Editing a minibinder against a cupin domain protein

The target is a Cupin type-2 domain-containing protein from Actinomycetes.

Target sequence: MVAESSEHVDYVRADAQPPRLWRHEDLAQEYPGQRGRWIIPPDPRGWSGILLAEWELTKAGWEDVHPQDETNYVLDGELHVETGGSTVIARKGDSVQVVAGQIGRYWAPRYARMLTVQGPNPTGIEAPPGTHWDIETDGS

Starting binder, 65 residues: MALTKKEQVLDYAAVAAEKNKDGDNTAFLKSSSFQMMLKSNPDLAKLSIEELIKLANEFKEKRKK

Predicted complex (target, then binder):
Amino acid sequence: MVAESSEHVDYVRADAQPPRLWRHEDLAQEYPGQRGRWIIPPDPRGWSGILLAEWELTKAGWEDVHPQDETNYVLDGELHVETGGSTVIARKGDSVQVVAGQIGRYWAPRYARMLTVQGPNPTGIEAPPGTHWDIETDGS
Amino acid sequence: MALTKKEQVLDYAAVAAEKNKDGDNTAFLKSSSFQMMLKSNPDLAKLSIEELIKLANEFKEKRKK
């Protein structure tokens, strides 16, 4: 039993909410070797929960800084993440977080696809533009 | 009612433009958050800045009821 007749828990909603379903959509190309899509998009008024997006890098990198934490779960490939002077390589099933206000550098010498979870950002402050770069392959 | 994907773009644009009304109210166009949202909506992505802002303002007025 989730709830008994004589008990009330503070976080239990008094109003019913339906399941929230976000359908799959193809990734949109933002830069060469970088594609993405919002699943749960940012609210410019602010959000107390999470954003959710899917994105991928192919022989490319990305750098930005957010007013919110960014956590990347690797769905496929190998993602290099540098923040705070340290670098890690995250692989399928790994998660890596760049904390709010700290520059994150993300790159995939071969390929990486990620699910990114971000938040909260209660005021809706927008991050400055990020920076994309290509990773050149030596040899043919 | 839940917003459609296109309505989400227009809502975002209207709010961001209002937040920047005392300066360049198109500055939101440079944000990676908005660009990813816009590029997922090709019908809106092909519009000029002026057309996009016009649609966003019309959507904002419609929602005031």

Every structure and binding effect described here was predicted by computer rather than measured.

The first mutant, M37Y in the binder's third helix, ranked worse than the starting design, which remained the reference. Methionine had rested against target P41 and P42. Tyrosine reached target W38 but let go of P42, as did binder Y12, while binder S32 lost target W62. The rigid, hydroxyl-tipped ring may have nudged its neighbors out of place.

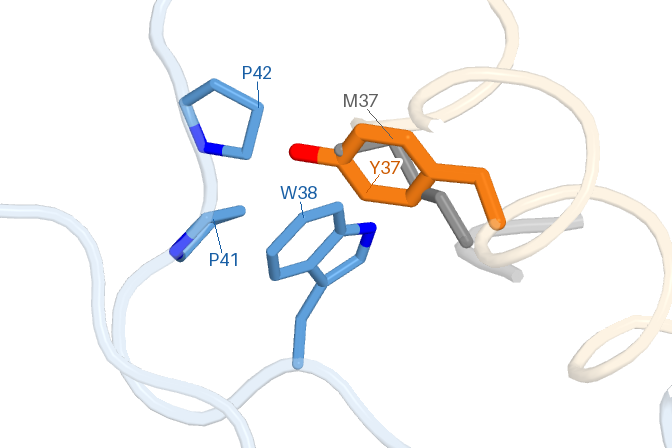
M37Y beside target W38, P41 and P42, with the old side chain in gray, the new one in orange and target residues in blue. In every panel, a dashed line is a polar contact in that particular model; only those that persist from model to model count as bonds in the text.

Combining K5Q, D11Y and M36V gave a large predicted loss, and the mutant could not be placed reliably on the target. It gave up the salt bridge from binder D11 to target R45 and shortened M36, which had lain across target E30, G36, R37 and W38. Either could matter; binder K5 had only grazed the target.

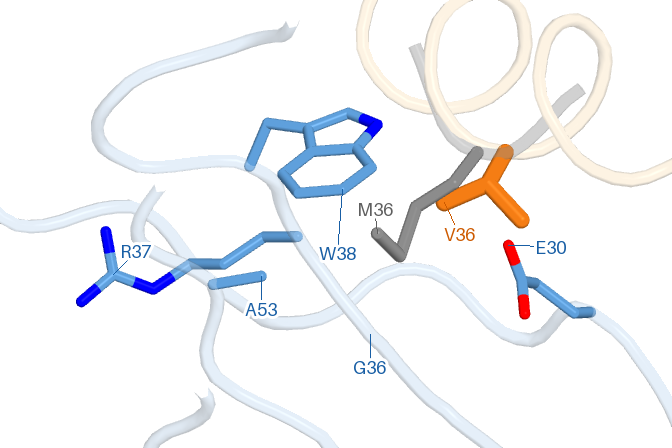
M36V laid onto the earlier design's pose, with target E30, G36, R37 and W38.

D11E, Y12L and V15S, all in the first helix, ranked far worse and left the binding position uncertain. Binder Y12 had covered target P42 and P44 and hydrogen-bonded to E126, while binder V15 sat against target P44 and R45. Leucine and serine would plausibly cover this proline-rich loop less well.

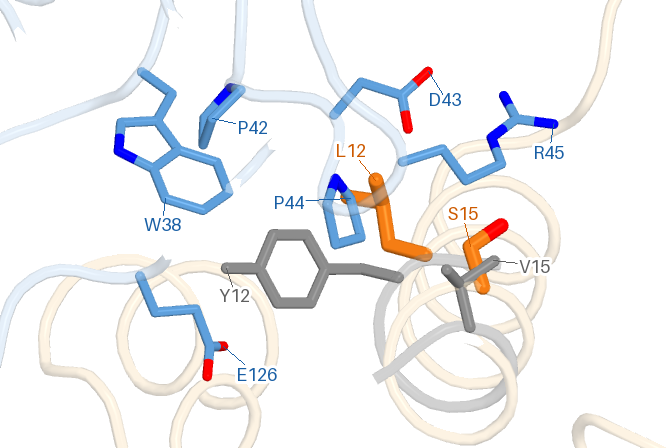
Y12L and V15S near target P42, P44, R45 and E126.

The mutant with Y12F, K19A and M36Q is expected to be a much weaker binder, and had no dependable placement. It removed the hydroxyl that binder Y12 offered target E126 and the amine that binder K19 offered the backbone of target P44 and G124, and made position 36 polar. Their separate effects are unknown.

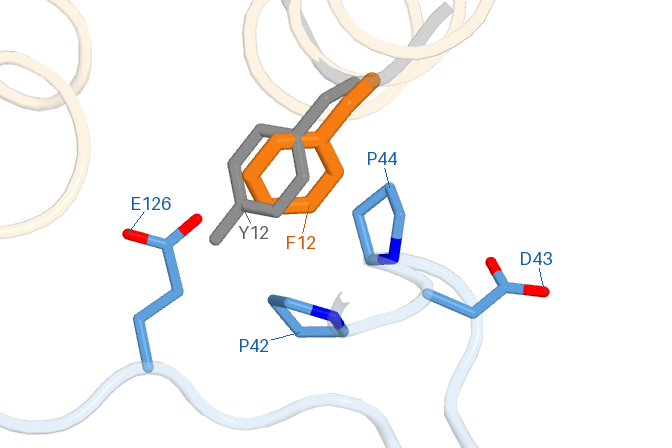
Y12F laid onto the earlier design's pose, with target P42, P44 and E126.

V15M alone brought a large predicted loss. Valine had fitted against target P44 and R45, but with methionine no convincing complex emerged. The space there is probably too shallow for a long side chain.

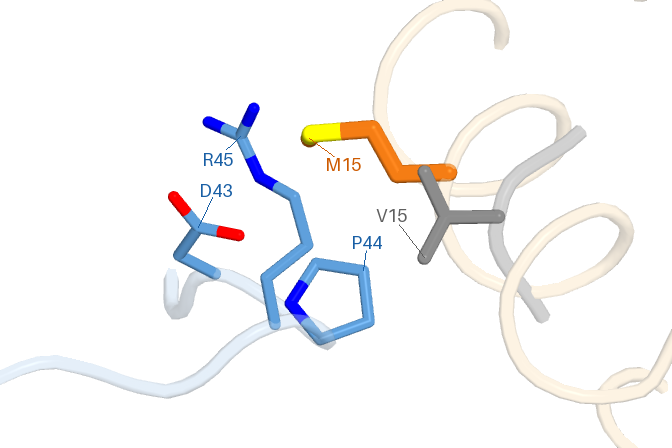
V15M next to target D43, P44 and R45.

K39A, in the third helix, was predicted to be helpful and became the reference. Lysine had leaned on target E30 and hydrogen-bonded to its backbone, whereas alanine only brushed target A28, Q29 and E30. Binder K5 gained contact with target E25, and M37 lost target P41. Perhaps the smaller residue let the helix settle, though the contacts offer no clear explanation.

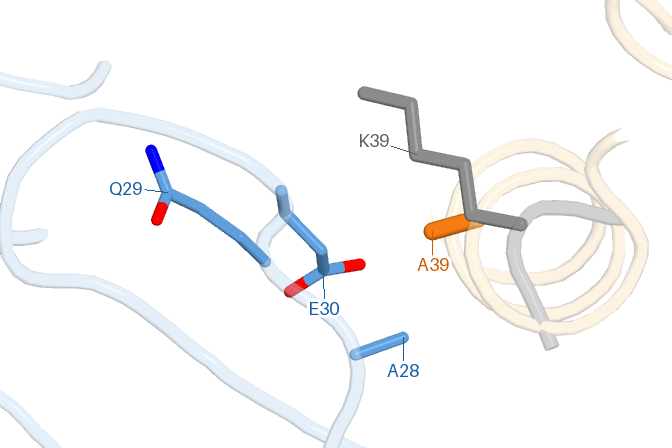
K39A alongside target A28, Q29 and E30.

Together, D11E, Y12M and M36H ranked far worse, with no trustworthy pose. Methionine at 12 lacks the ring and hydroxyl that met target P42, P44 and E126, and histidine at 36 may be too rigid to lie along the target's G36 to W38 strand. Neither was isolated.

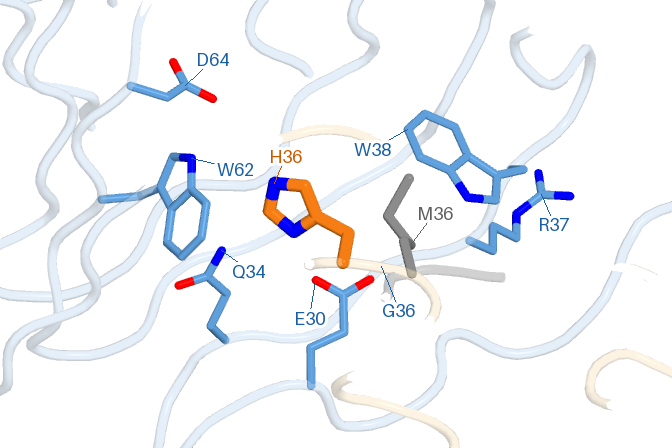
M36H with target E30, G36, R37 and W38.

K19R, in the first helix, was predicted to be harmless but no improvement, so lysine stayed. In the reference it hydrogen-bonded to the backbone of target P44, T123 and G124. Arginine kept the bonds to P44 and T123, suggesting that either long, positive side chain can serve these carbonyls.

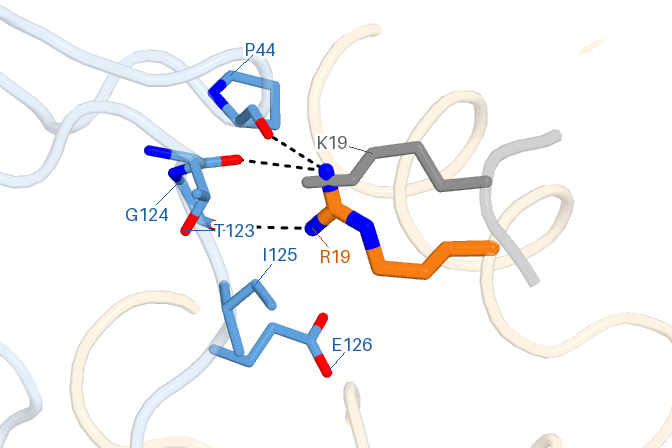
K19R near target P44, T123 and G124.

With K19I, the binder was predicted to bind more weakly. Isoleucine touched target P44 and R45 but could not donate lysine's hydrogen bonds. Binder F28 gained target E126 and M37 gained target W38, while Y12 lost its packing against E126. The added nonpolar contact apparently did not repay the polar loss.

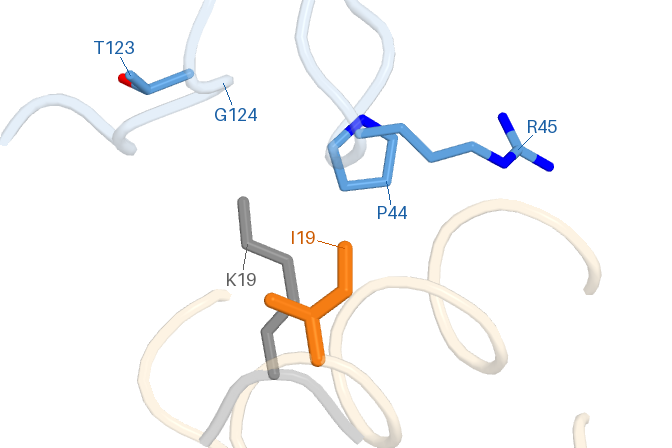
K19I among target P44, R45, T123 and G124.

A large predicted loss followed D11E, S31D and S33N, and the binder's position became unclear. Binder S31, in the loop before the third helix, had hydrogen-bonded to target E126, which aspartate would likely repel. Binder S33 had bonded to target W38 through its backbone, so the effect of asparagine is harder to judge.

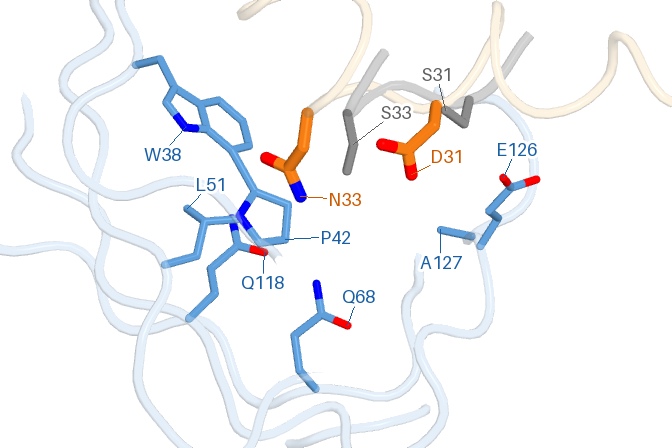
S33N and S31D with target W38, L51, Q118 and E126.

A16K, in the first helix, gave a predicted gain and was carried forward. Alanine had made no lasting contact. Lysine reached along target P44, formed a salt bridge with E126 and hydrogen-bonded to the backbone of G124, a bond that binder K19 gave up. A positive tip seems well matched to this acid and carbonyl.

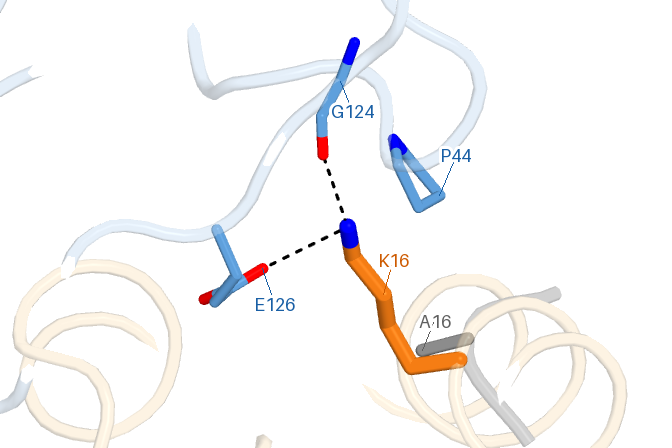
A16K with target P44, G124 and E126.

The mutant carrying K5R, Y12L and S31K ranked far worse and could not be docked with any certainty. Arginine could in principle preserve binder K5's salt bridge to target E25. The other edits both removed hydroxyls bonded to target E126, and offering that acid another lysine did not rescue the combination.

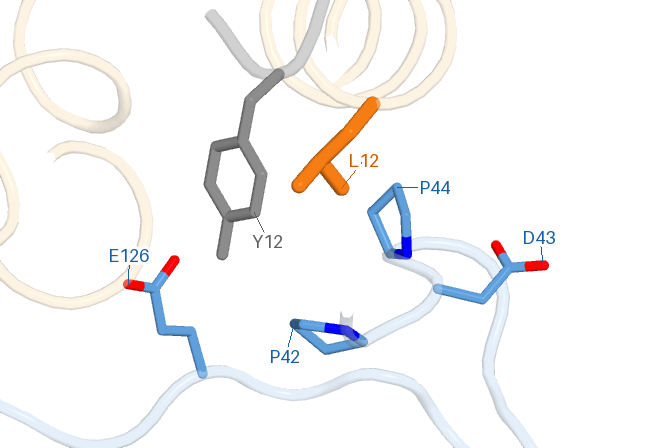
Y12L beside target P42, P44 and E126.

With N20Y, S33H and M37F, the binder was predicted to bind more tightly, and this mutant became the reference. In the first helix, Y20 lay against target E126 and hydrogen-bonded to its backbone, where asparagine had made no lasting contact. H33 traded serine's backbone bond to target W38 for a pocket lined by target W38, W47, L51 and H66, with a hydrogen bond to Q118. A polar ring plausibly suits that mix of aromatic walls and a polar partner.

F37 met target W38, P41 and P42, where methionine had held only P42. Binder F28, S32 and M36 also gained target E126, D64 and A53, respectively, while Y12 slipped off P42. No edit can take sole credit, and phenylalanine's different context prevents a clean comparison with the earlier tyrosine.

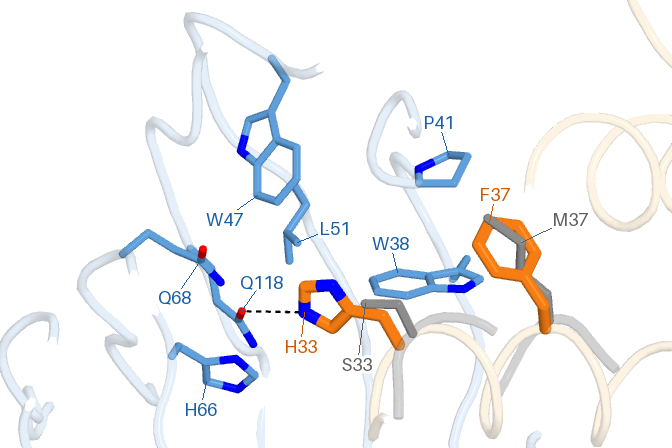
S33H and M37F with target W38, P41, W47, L51, H66 and Q118.

A27L, I49P and K60A ranked better and were all kept. Position 27, in the second helix, only skimmed target P129 before and after, and positions 49 and 60, in the fifth helix, made no sustained contact. Binder R63 moved near target R45, a pairing of like charges. The contacts do not account for this result.

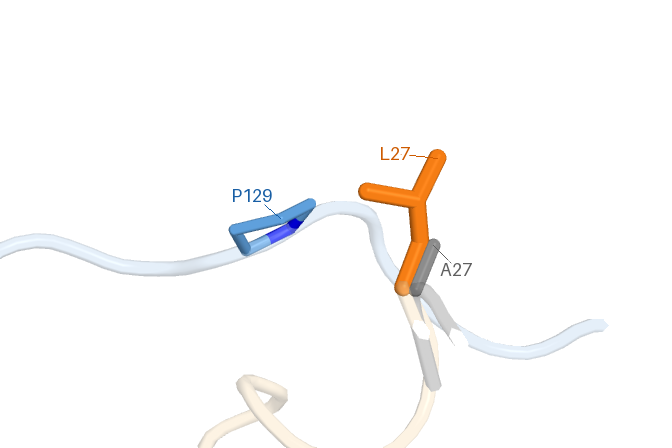
A27L near target P129.

V15I, K16H and F37V are expected to make a much weaker binder, and no reliable pose was found. Isoleucine added bulk beside target P44 and R45, histidine lacked lysine's reach and dependable charge for target E126, and valine removed the ring against target W38, P41 and P42. Any of these could have contributed.

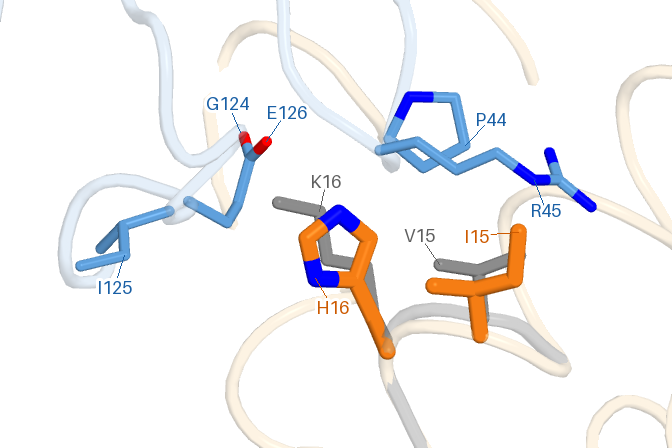
K16H and V15I with target P44, R45, G124 and E126.

On its own, Y12R was predicted to be very harmful. In the reference, tyrosine lay against target P42, P44 and E126 and hydrogen-bonded to E126. Arginine still touched P44 and bonded to the backbone of P42, but lost E126 despite its opposite charge. Binder H33 also lost target W47, and F37 lost P42. The tyrosine ring probably helps seat both the first and third helices.

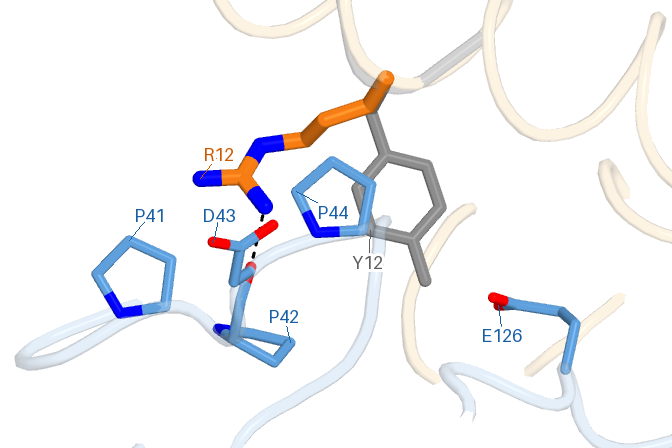
Y12R with target P42, P44 and E126.

K19E ranked worse. Lysine's hydrogen bond to the backbone of target T123 disappeared, and glutamate hardly reached target P44 and G124. Binder H33 shifted from target L51 toward P42, while binder K30 and Q35 lost target G130 and Y31. Like isoleucine, glutamate cannot donate a hydrogen bond to carbonyls, which may explain both results.

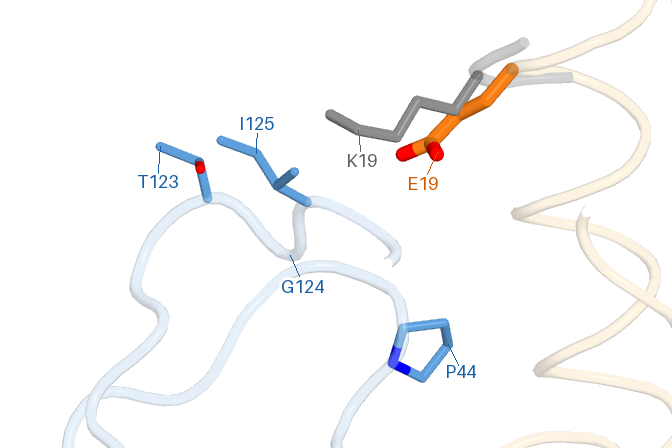
K19E near target P44, T123 and G124.

D11E alone left predicted binding essentially unchanged and was not adopted. Glutamate kept aspartate's salt bridge to target R45, and binder R63 moved away from that arginine. Either acid appears adequate, suggesting that the earlier mutants containing D11E suffered from their other edits, although their backgrounds differed.

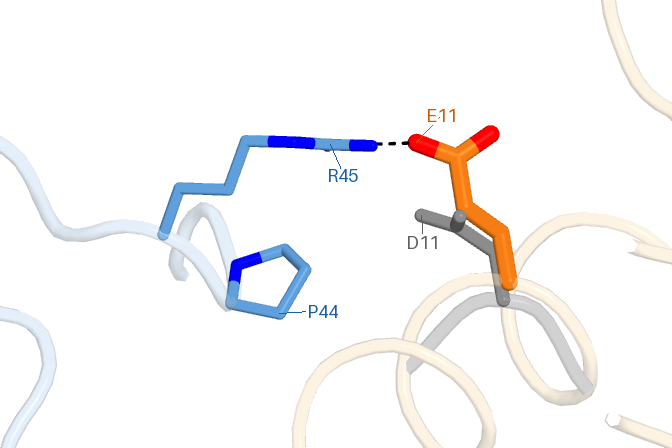
D11E beside target P44 and R45.

The best design carried A16K, N20Y, A27L, S33H, M37F, K39A, I49P and K60A. It ranked far better than the start, with a confidently predicted interface.

Final binder: MALTKKEQVLDYAAVKAEKYKDGDNTLFLKSSHFQMFLASNPDLAKLSPEELIKLANEFAEKRKK

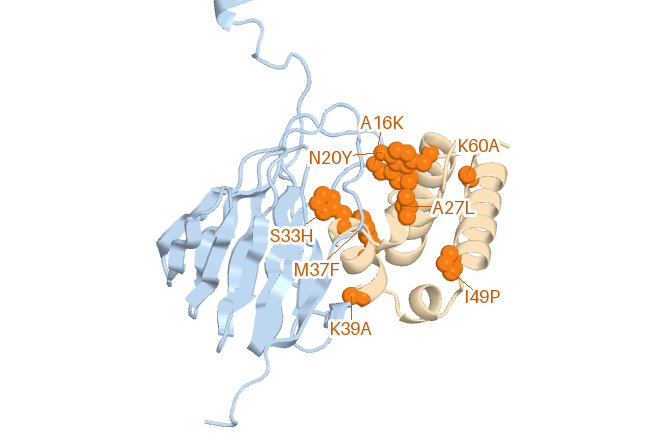
The final complex, with the target in pale blue, the binder in pale orange and side chains that differ from the start as orange spheres.

The predictions favor a first helix that grips the target's P42 to R45 loop and the stretch from T123 to E126. That means an acid at binder position 11, tyrosine at 12, compact valine at 15, lysine at 16, and lysine or arginine at 19. Binder Y20 and S31 add hydrogen bonds to target E126. In the third helix, the predictions favor small alanine at 39 and, on evidence from combined edits only, histidine at 33 in the pocket by target W38 and W47, methionine at 36 and phenylalanine at 37.

The clearest things to avoid are arginine at binder position 12, methionine at 15, a nonpolar or acidic residue at 19 and, at least in the starting background, tyrosine at 37. Replacing S31 or M36 also looks risky, though neither was changed alone.